Our starting design is a 74-residue helical minibinder, set against a GOLD domain-containing protein from Pedobacter. Every structure and outcome we discuss is computed, with nothing measured at the bench.

The target: MRILRNILFLSFSIIMLSSCNPIGEKLAEISLEGDGIATVDNINLKKGDVISIWTKVIEKDDSYTSKSGIRYNIECNGKSILFDSLNVNITEHVINSKKLDDSYIQSSSEKDSTVYYTMHQYETESKKFTAPIDGKYSFDFKPKRNQGSSFQDTKLAVILRKP

The starting binder: LHFPPPIFEAAARLVREFAELAPRARDRAELRRLRRRALRGVRSSLERRGVSLDAIAREMRVVIRYINEIEDAL

Predicted complex (target, then binder):
Amino acid sequence: MRILRNILFLSFSIIMLSSCNPIGEKLAEISLEGDGIATVDNINLKKGDVISIWTKVIEKDDSYTSKSGIRYNIECNGKSILFDSLNVNITEHVINSKKLDDSYIQSSSEKDSTVYYTMHQYETESKKFTAPIDGKYSFDFKPKRNQGSSFQDTKLAVILRKP
Amino acid sequence: LHFPPPIFEAAARLVREFAELAPRARDRAELRRLRRRALRGVRSSLERRGVSLDAIAREMRVVIRYINEIEDAL
Repeated sequence: MRILRNILFLSFSIIMLSSCNPIGEKLAEISLEGDGIATVDNINLKKGDVISIWTKVIEKDDSYTSKSGIRYNIECNGKSILFDSLNVNITEHVINSKKLDDSYIQSSSEKDSTVYYTMHQYETESKKFTAPIDGKYSFDFKPKRNQGSSFQDTKLAVILRKP
Repeated sequence: LHFPPPIFEAAARLVREFAELAPRARDRAELRRLRRRALRGVRSSLERRGVSLDAIAREMRVVIRYINEIEDAL
């Protein structure tokens, strides 16, 4: 009786944990702040494991003029197996949206004024990747930005999850 | 022809207005102002409806795709 109750409780707890995190376990988050390559190394996968690649976006209202993208390369055991682009503007899954109000001081020859603005943050599932073989994987990401001040208005990060 | 996903009706009206005005923009600065006006209008309309932030973010991504396709056709 007590052993069966404990087994049932453990099984129920496992089910509840799965329901509490339906988007999967976060393996990594890496910021794309610079123009360089951002790399996530040492991800051990078995053939058939799925990795969801999420884009985290933080942007000002008016930065919607940007046509940003992310180029990626996936290596397994040191060999490139996939090189492509993420479309950060097309997705069916959007989560963790936040509104971040902020301000800065704008100086002029006559006086300072406070400028208020809103930053919008969200995460979107941009790709599912299925490991074709067992191995040690690495993921390289590089932002593809249209030029101009809009880069300062949009910040990107990548989140890897295992569903 | 490819039909994009359904969008909120007020957003569709604002995107159509952008599509009518964008070819007449005199320079890139005017085009950016028209784009910003359309996108701010869509966000404001969604905020007035009281939908979730996730729903707003999703709709804004759809509208941006429409706007980008219109610009690419110019």

The binder's second helix lies along the target's acidic loop, where binder R43 forms a salt bridge with target D61. Its third helix runs from target S97, across Y122, to K67. Mutations always refer to the binder, and each variant is made from the working design, the best so far.

We begin with R35K+R65M+N68I. R35 hydrogen-bonds to the backbone of target Y64, N68 rests on target K67, and R65 has no steady partner. The prediction is a probable wash, so we keep the starting design. The binder sits differently, with M65 on target G36 and I37, K35 on target F83, and I68 on target R71, F83 and K142. The new hydrophobic contacts may simply replace what the old pose offered.

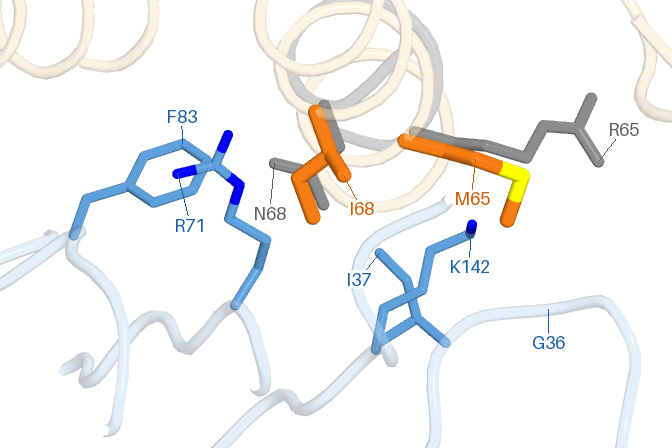
N68I and R65M by target G36, I37, R71, F83 and K142, with the old binder overlaid on the new pose; old side chains are gray, new ones orange and target residues blue. Each close-up shows one of several predicted models, with close polar atoms joined by dashes; the description keeps to bonds found in a majority of the models.

V62R replaces a valine that has no steady target contact. This variant is predicted to bind far more weakly than the working design. No reliable pose emerges, and the contacts do not explain why.

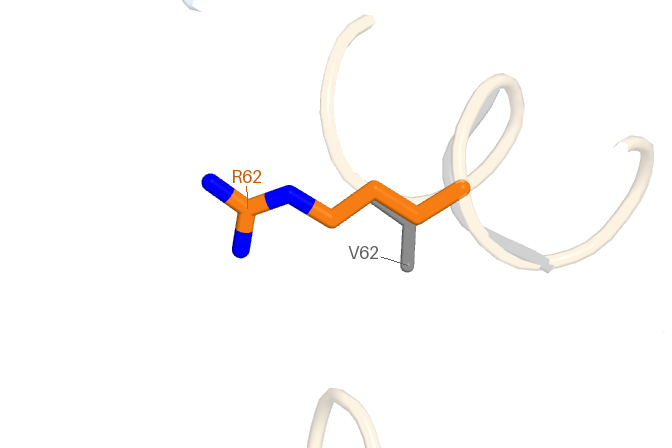
V62R overlaid on the earlier pose, with no target residue near enough to draw.

R35N shortens the side chain that reaches the backbone of target Y64. Swap it in and the binder ends up much weaker in the prediction. It finds no convincing pose, perhaps because asparagine cannot span the gap.

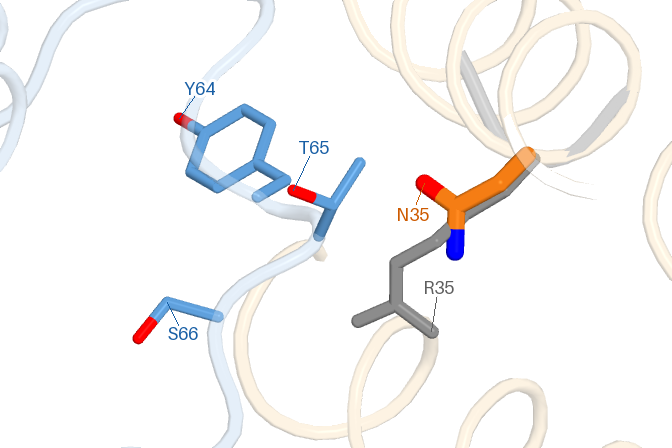
R35N overlaid on the earlier pose, by target Y64, T65 and S66.

A57E enlarges an alanine resting on target Y122. Our model suggests that this enhances recognition, and it becomes the working design. E57 still touches Y122, despite the like charge of target E59 nearby. Binder R61 gains a salt bridge to E59 while losing a backbone bond to target V88, and binder R35 bonds to target S66. The benefit may therefore be partly indirect.

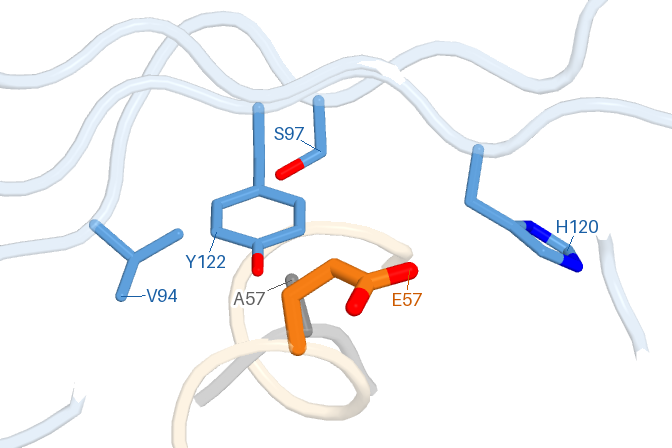
A57E with target V94, S97, H120 and Y122.

Now V62R on this background, where the valine again has no steady partner. The variant is expected to associate less readily, so we leave it. R62 touches target T91, but binder R35 loses target S66 and binder E71 loses a salt bridge to target K67. Those losses plausibly outweigh the gain.

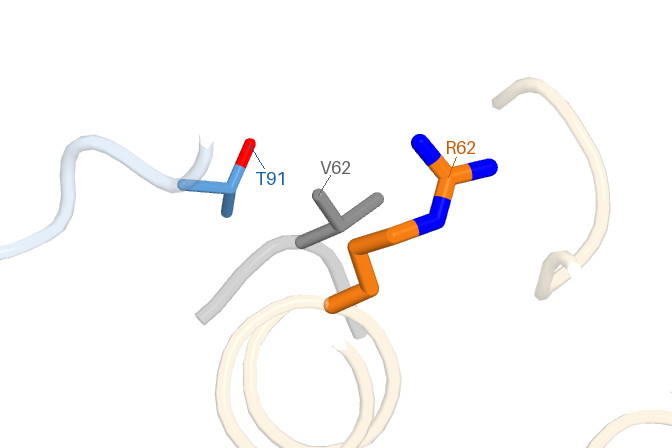
V62R with target T91.

Take L53E+D54N+R61I. L53 lies against target S97 and K98, D54 hydrogen-bonds to target N96 and S97, and R61 engages target E59, N89 and Y122. In summary, a large predicted setback. With no dependable pose, we cannot divide the blame.

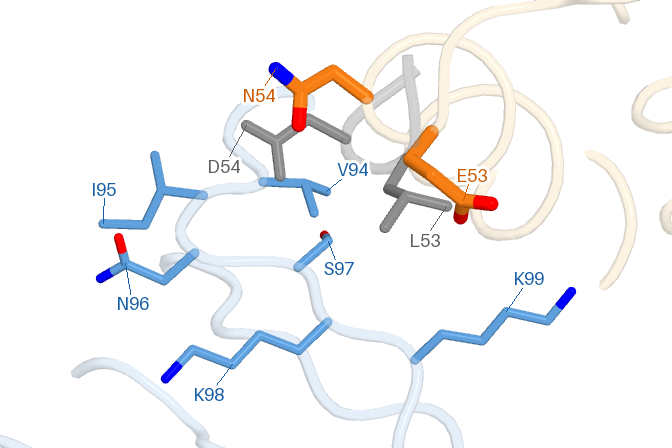
D54N and L53E overlaid on the earlier pose, by target V94 through K99.

L53E+V62R pairs a change at the leucine on target S97 and K98 with one at the unengaged valine. The computed result is a severe impairment. Again no pose is trustworthy, though V62R alone already hurt this working design and may contribute.

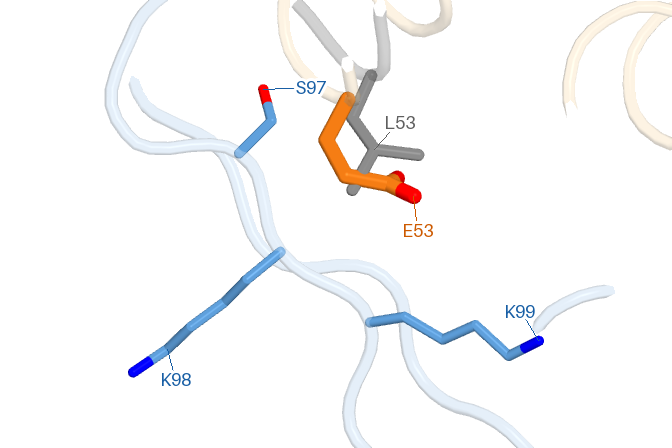
L53E with target S97, K98 and K99.

D54T+R61Y replaces the aspartate bonded to target N96 and S97 and the arginine paired with target E59. This variant is predicted to be a far weaker binder. It has no settled placement, possibly because two polar anchors are disturbed together.

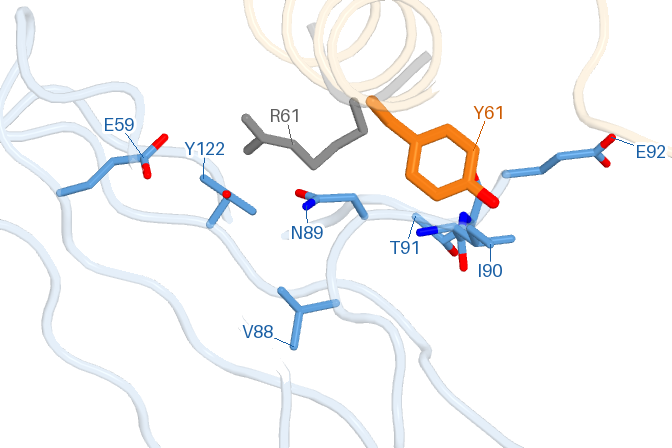
R61Y overlaid on the earlier pose, by target E59, V88 through E92, and Y122.

E57T+R61I changes both binder residues near target E59 and Y122, one repelled by E59 and the other paired with it. Swap them in and the modelled binder ends up stronger, so we carry both forward. The pose shifts. T57 touches target V94 and Y122 and hydrogen-bonds to S97, while I61 lies on target N89, T91 and Y122. Binder R32 and R35 also bond to target D62. Compact, uncharged side chains seem to suit this patch, and dropping E57 may make the arginine's charge dispensable, but neither mutation is isolated.

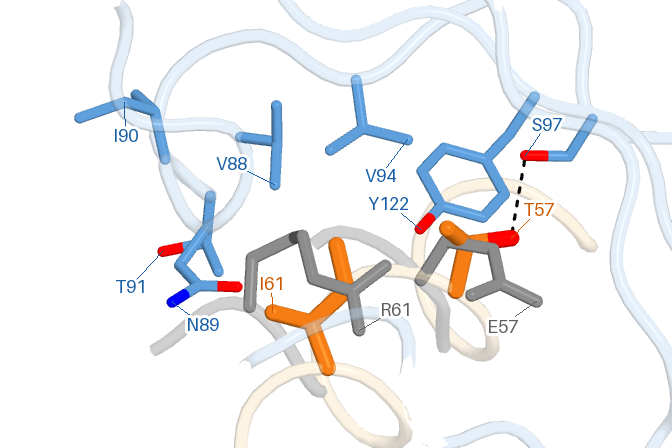
R61I and E57T with target V88 through T91, V94, S97 and Y122.

Consider D54N+R58A+R65N. D54 bonds to target N96 and S97, R58 covers target T91 and V94, and R65 bonds to the backbone of target N89. Our model suggests that this greatly hinders recognition. N54 keeps S97 and N65 reaches N89, but A58 only grazes its partners, and a shifted pose costs the second helix its bonds to target D62 and S63. Lost packing at position 58 is one possible cause.

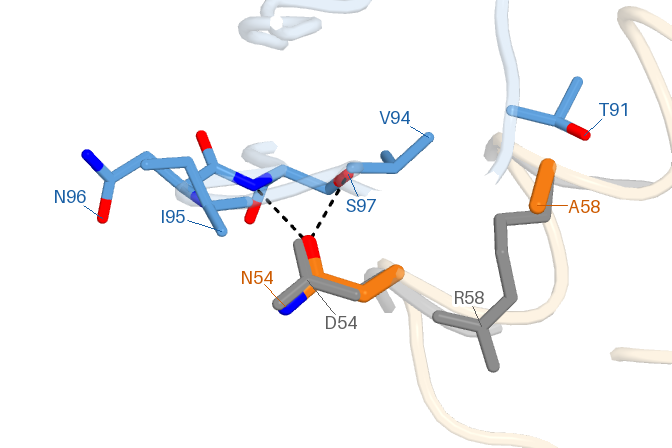
D54N and R58A with target T91 and V94 through S97.

In D54N+V62R+I64K, the aspartate has those same partners, V62 just brushes target T91, and I64 makes glancing contact with target E59, S63 and S66. This variant is expected to associate more readily, and all three mutations enter the working design. K64 forms a salt bridge with target E59 and hydrogen-bonds to target D61 and S63. N54 holds S97, while R62 has no steady partner. A positive charge reaching into the acidic loop is the likeliest explanation, although the three are tested together.

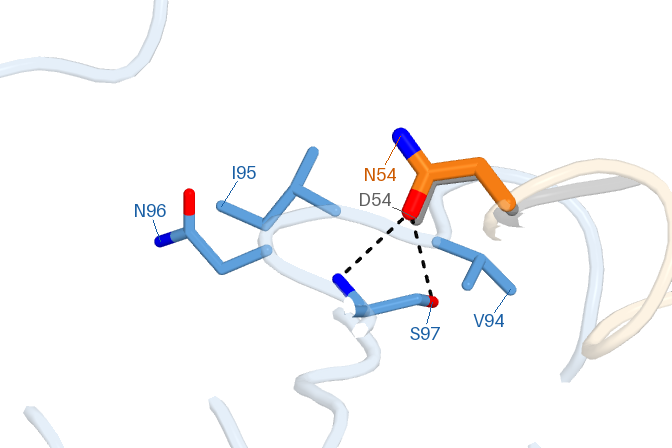
D54N with target V94, I95, N96 and S97.

R32D+R43I replaces one arginine resting on target Y64 and another bonded to target D61 and H120. The summary here is a major predicted setback. D32 hardly reaches Y64, I43 merely touches D61, and binder R36 loses its salt bridge to target D62, though binder R40 gains one. Removing positive charge and adding an acid probably suits this acidic surface poorly.

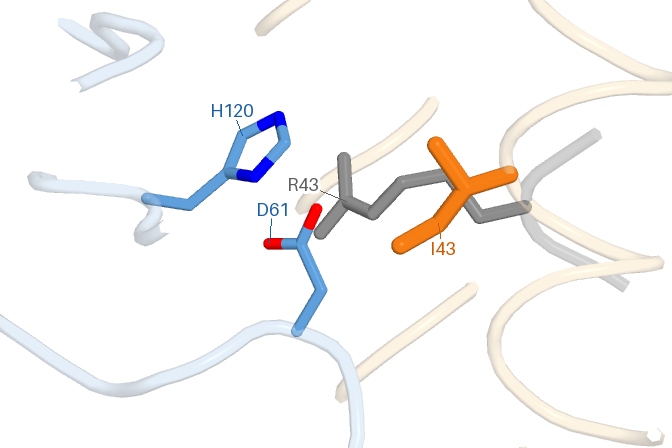
R43I with target D61 and H120.

K64Y exchanges the lysine bonded to target E59, D61 and S63 for an aromatic ring. The prediction is a heavy impairment, with no credible pose. Tyrosine is bulky and cannot form the salt bridge, which supports our reading that the lysine matters.

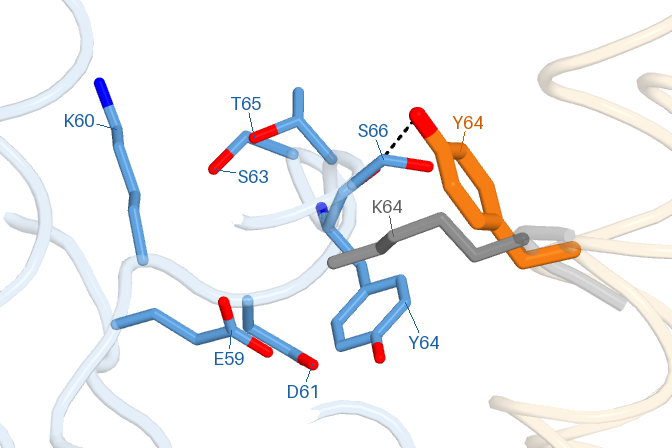
K64Y with target E59, K60, D61 and S63 through S66.

In R35M+E71D, the arginine bonds to the backbone of target D62 and S63, and the glutamate to target Y64. This variant is modelled as a weaker binder. M35 still touches Y64, but its side chain cannot donate hydrogen bonds, and the shorter D71 loses steady contact. Binder R43 also loses its salt bridge to target D61. Both mutations plausibly loosen the hold on the loop.

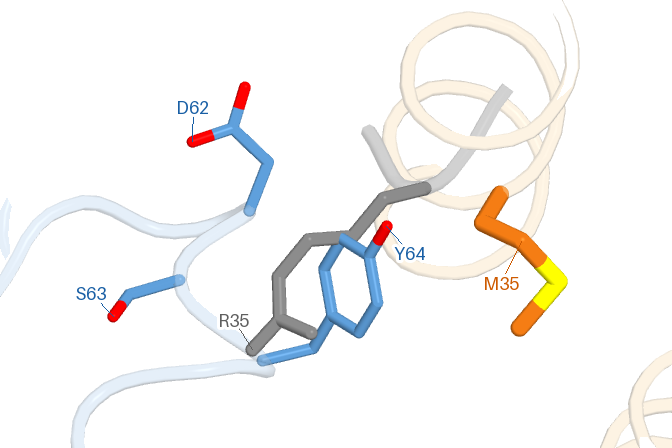
R35M with target D62, S63 and Y64.

L53E by itself changes the leucine on target S97. Swap it in and predicted binding ends up about the same, so the leucine stays. E53 keeps that contact, while binder R58 gains target E92 and binder I61 loses target T91 and Y122. Position 53 apparently need not be hydrophobic here.

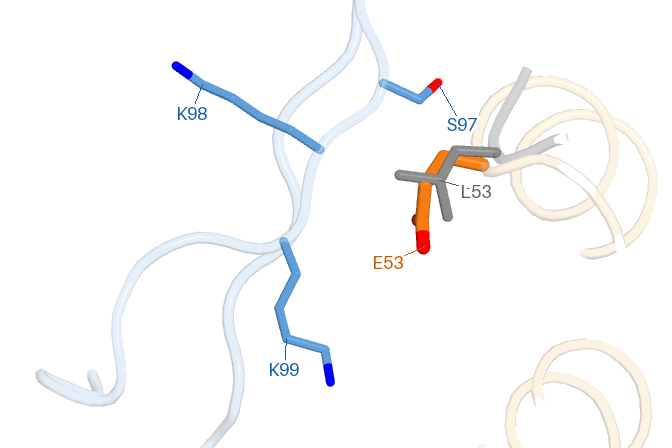
L53E with target S97, K98 and K99.

R65N shortens the arginine bonded to the backbone of target N89. Our model suggests that recognition is essentially unaffected, and we keep the arginine. N65 still touches N89, so the hydrogen bond seems dispensable.

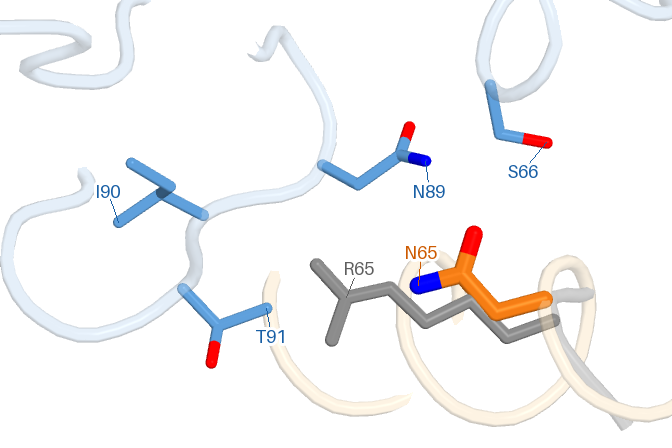
R65N with target S66, N89, I90 and T91.

The best design overall is therefore the one made by D54N+V62R+I64K. Relative to the start it carries D54N+A57T+R61I+V62R+I64K, and it is predicted to bind far better, with a confidently modelled interface.

Its sequence: LHFPPPIFEAAARLVREFAELAPRARDRAELRRLRRRALRGVRSSLERRGVSLNAITREMIRVKRYINEIEDAL

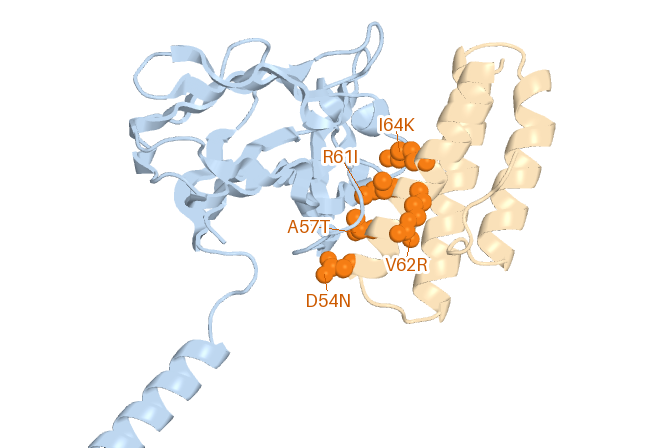
The final complex, with the target pale blue, the binder pale orange and side chains that differ from the start as orange spheres.

So what does this target want? The predictions favor long, positive side chains around its acidic stretch, with binder K64 at target E59, R43 at D61, and R35 and R36 at D62. Over target T91, V94 and Y122, they favor compact, uncharged T57 and I61 as a pair, with binder R58 still covering V94. Binder position 54 holds target S97 with either asparagine or aspartate, while binder E71 and D72 meet target Y64 and K67.

Binder positions 53 and 65 tolerate the changes tried singly, and R62 is carried along with no demonstrated benefit of its own. The predictions argue against asparagine at binder position 35, tyrosine at 64, and combinations that strip away the charges and hydrogen bonds facing the acidic loop.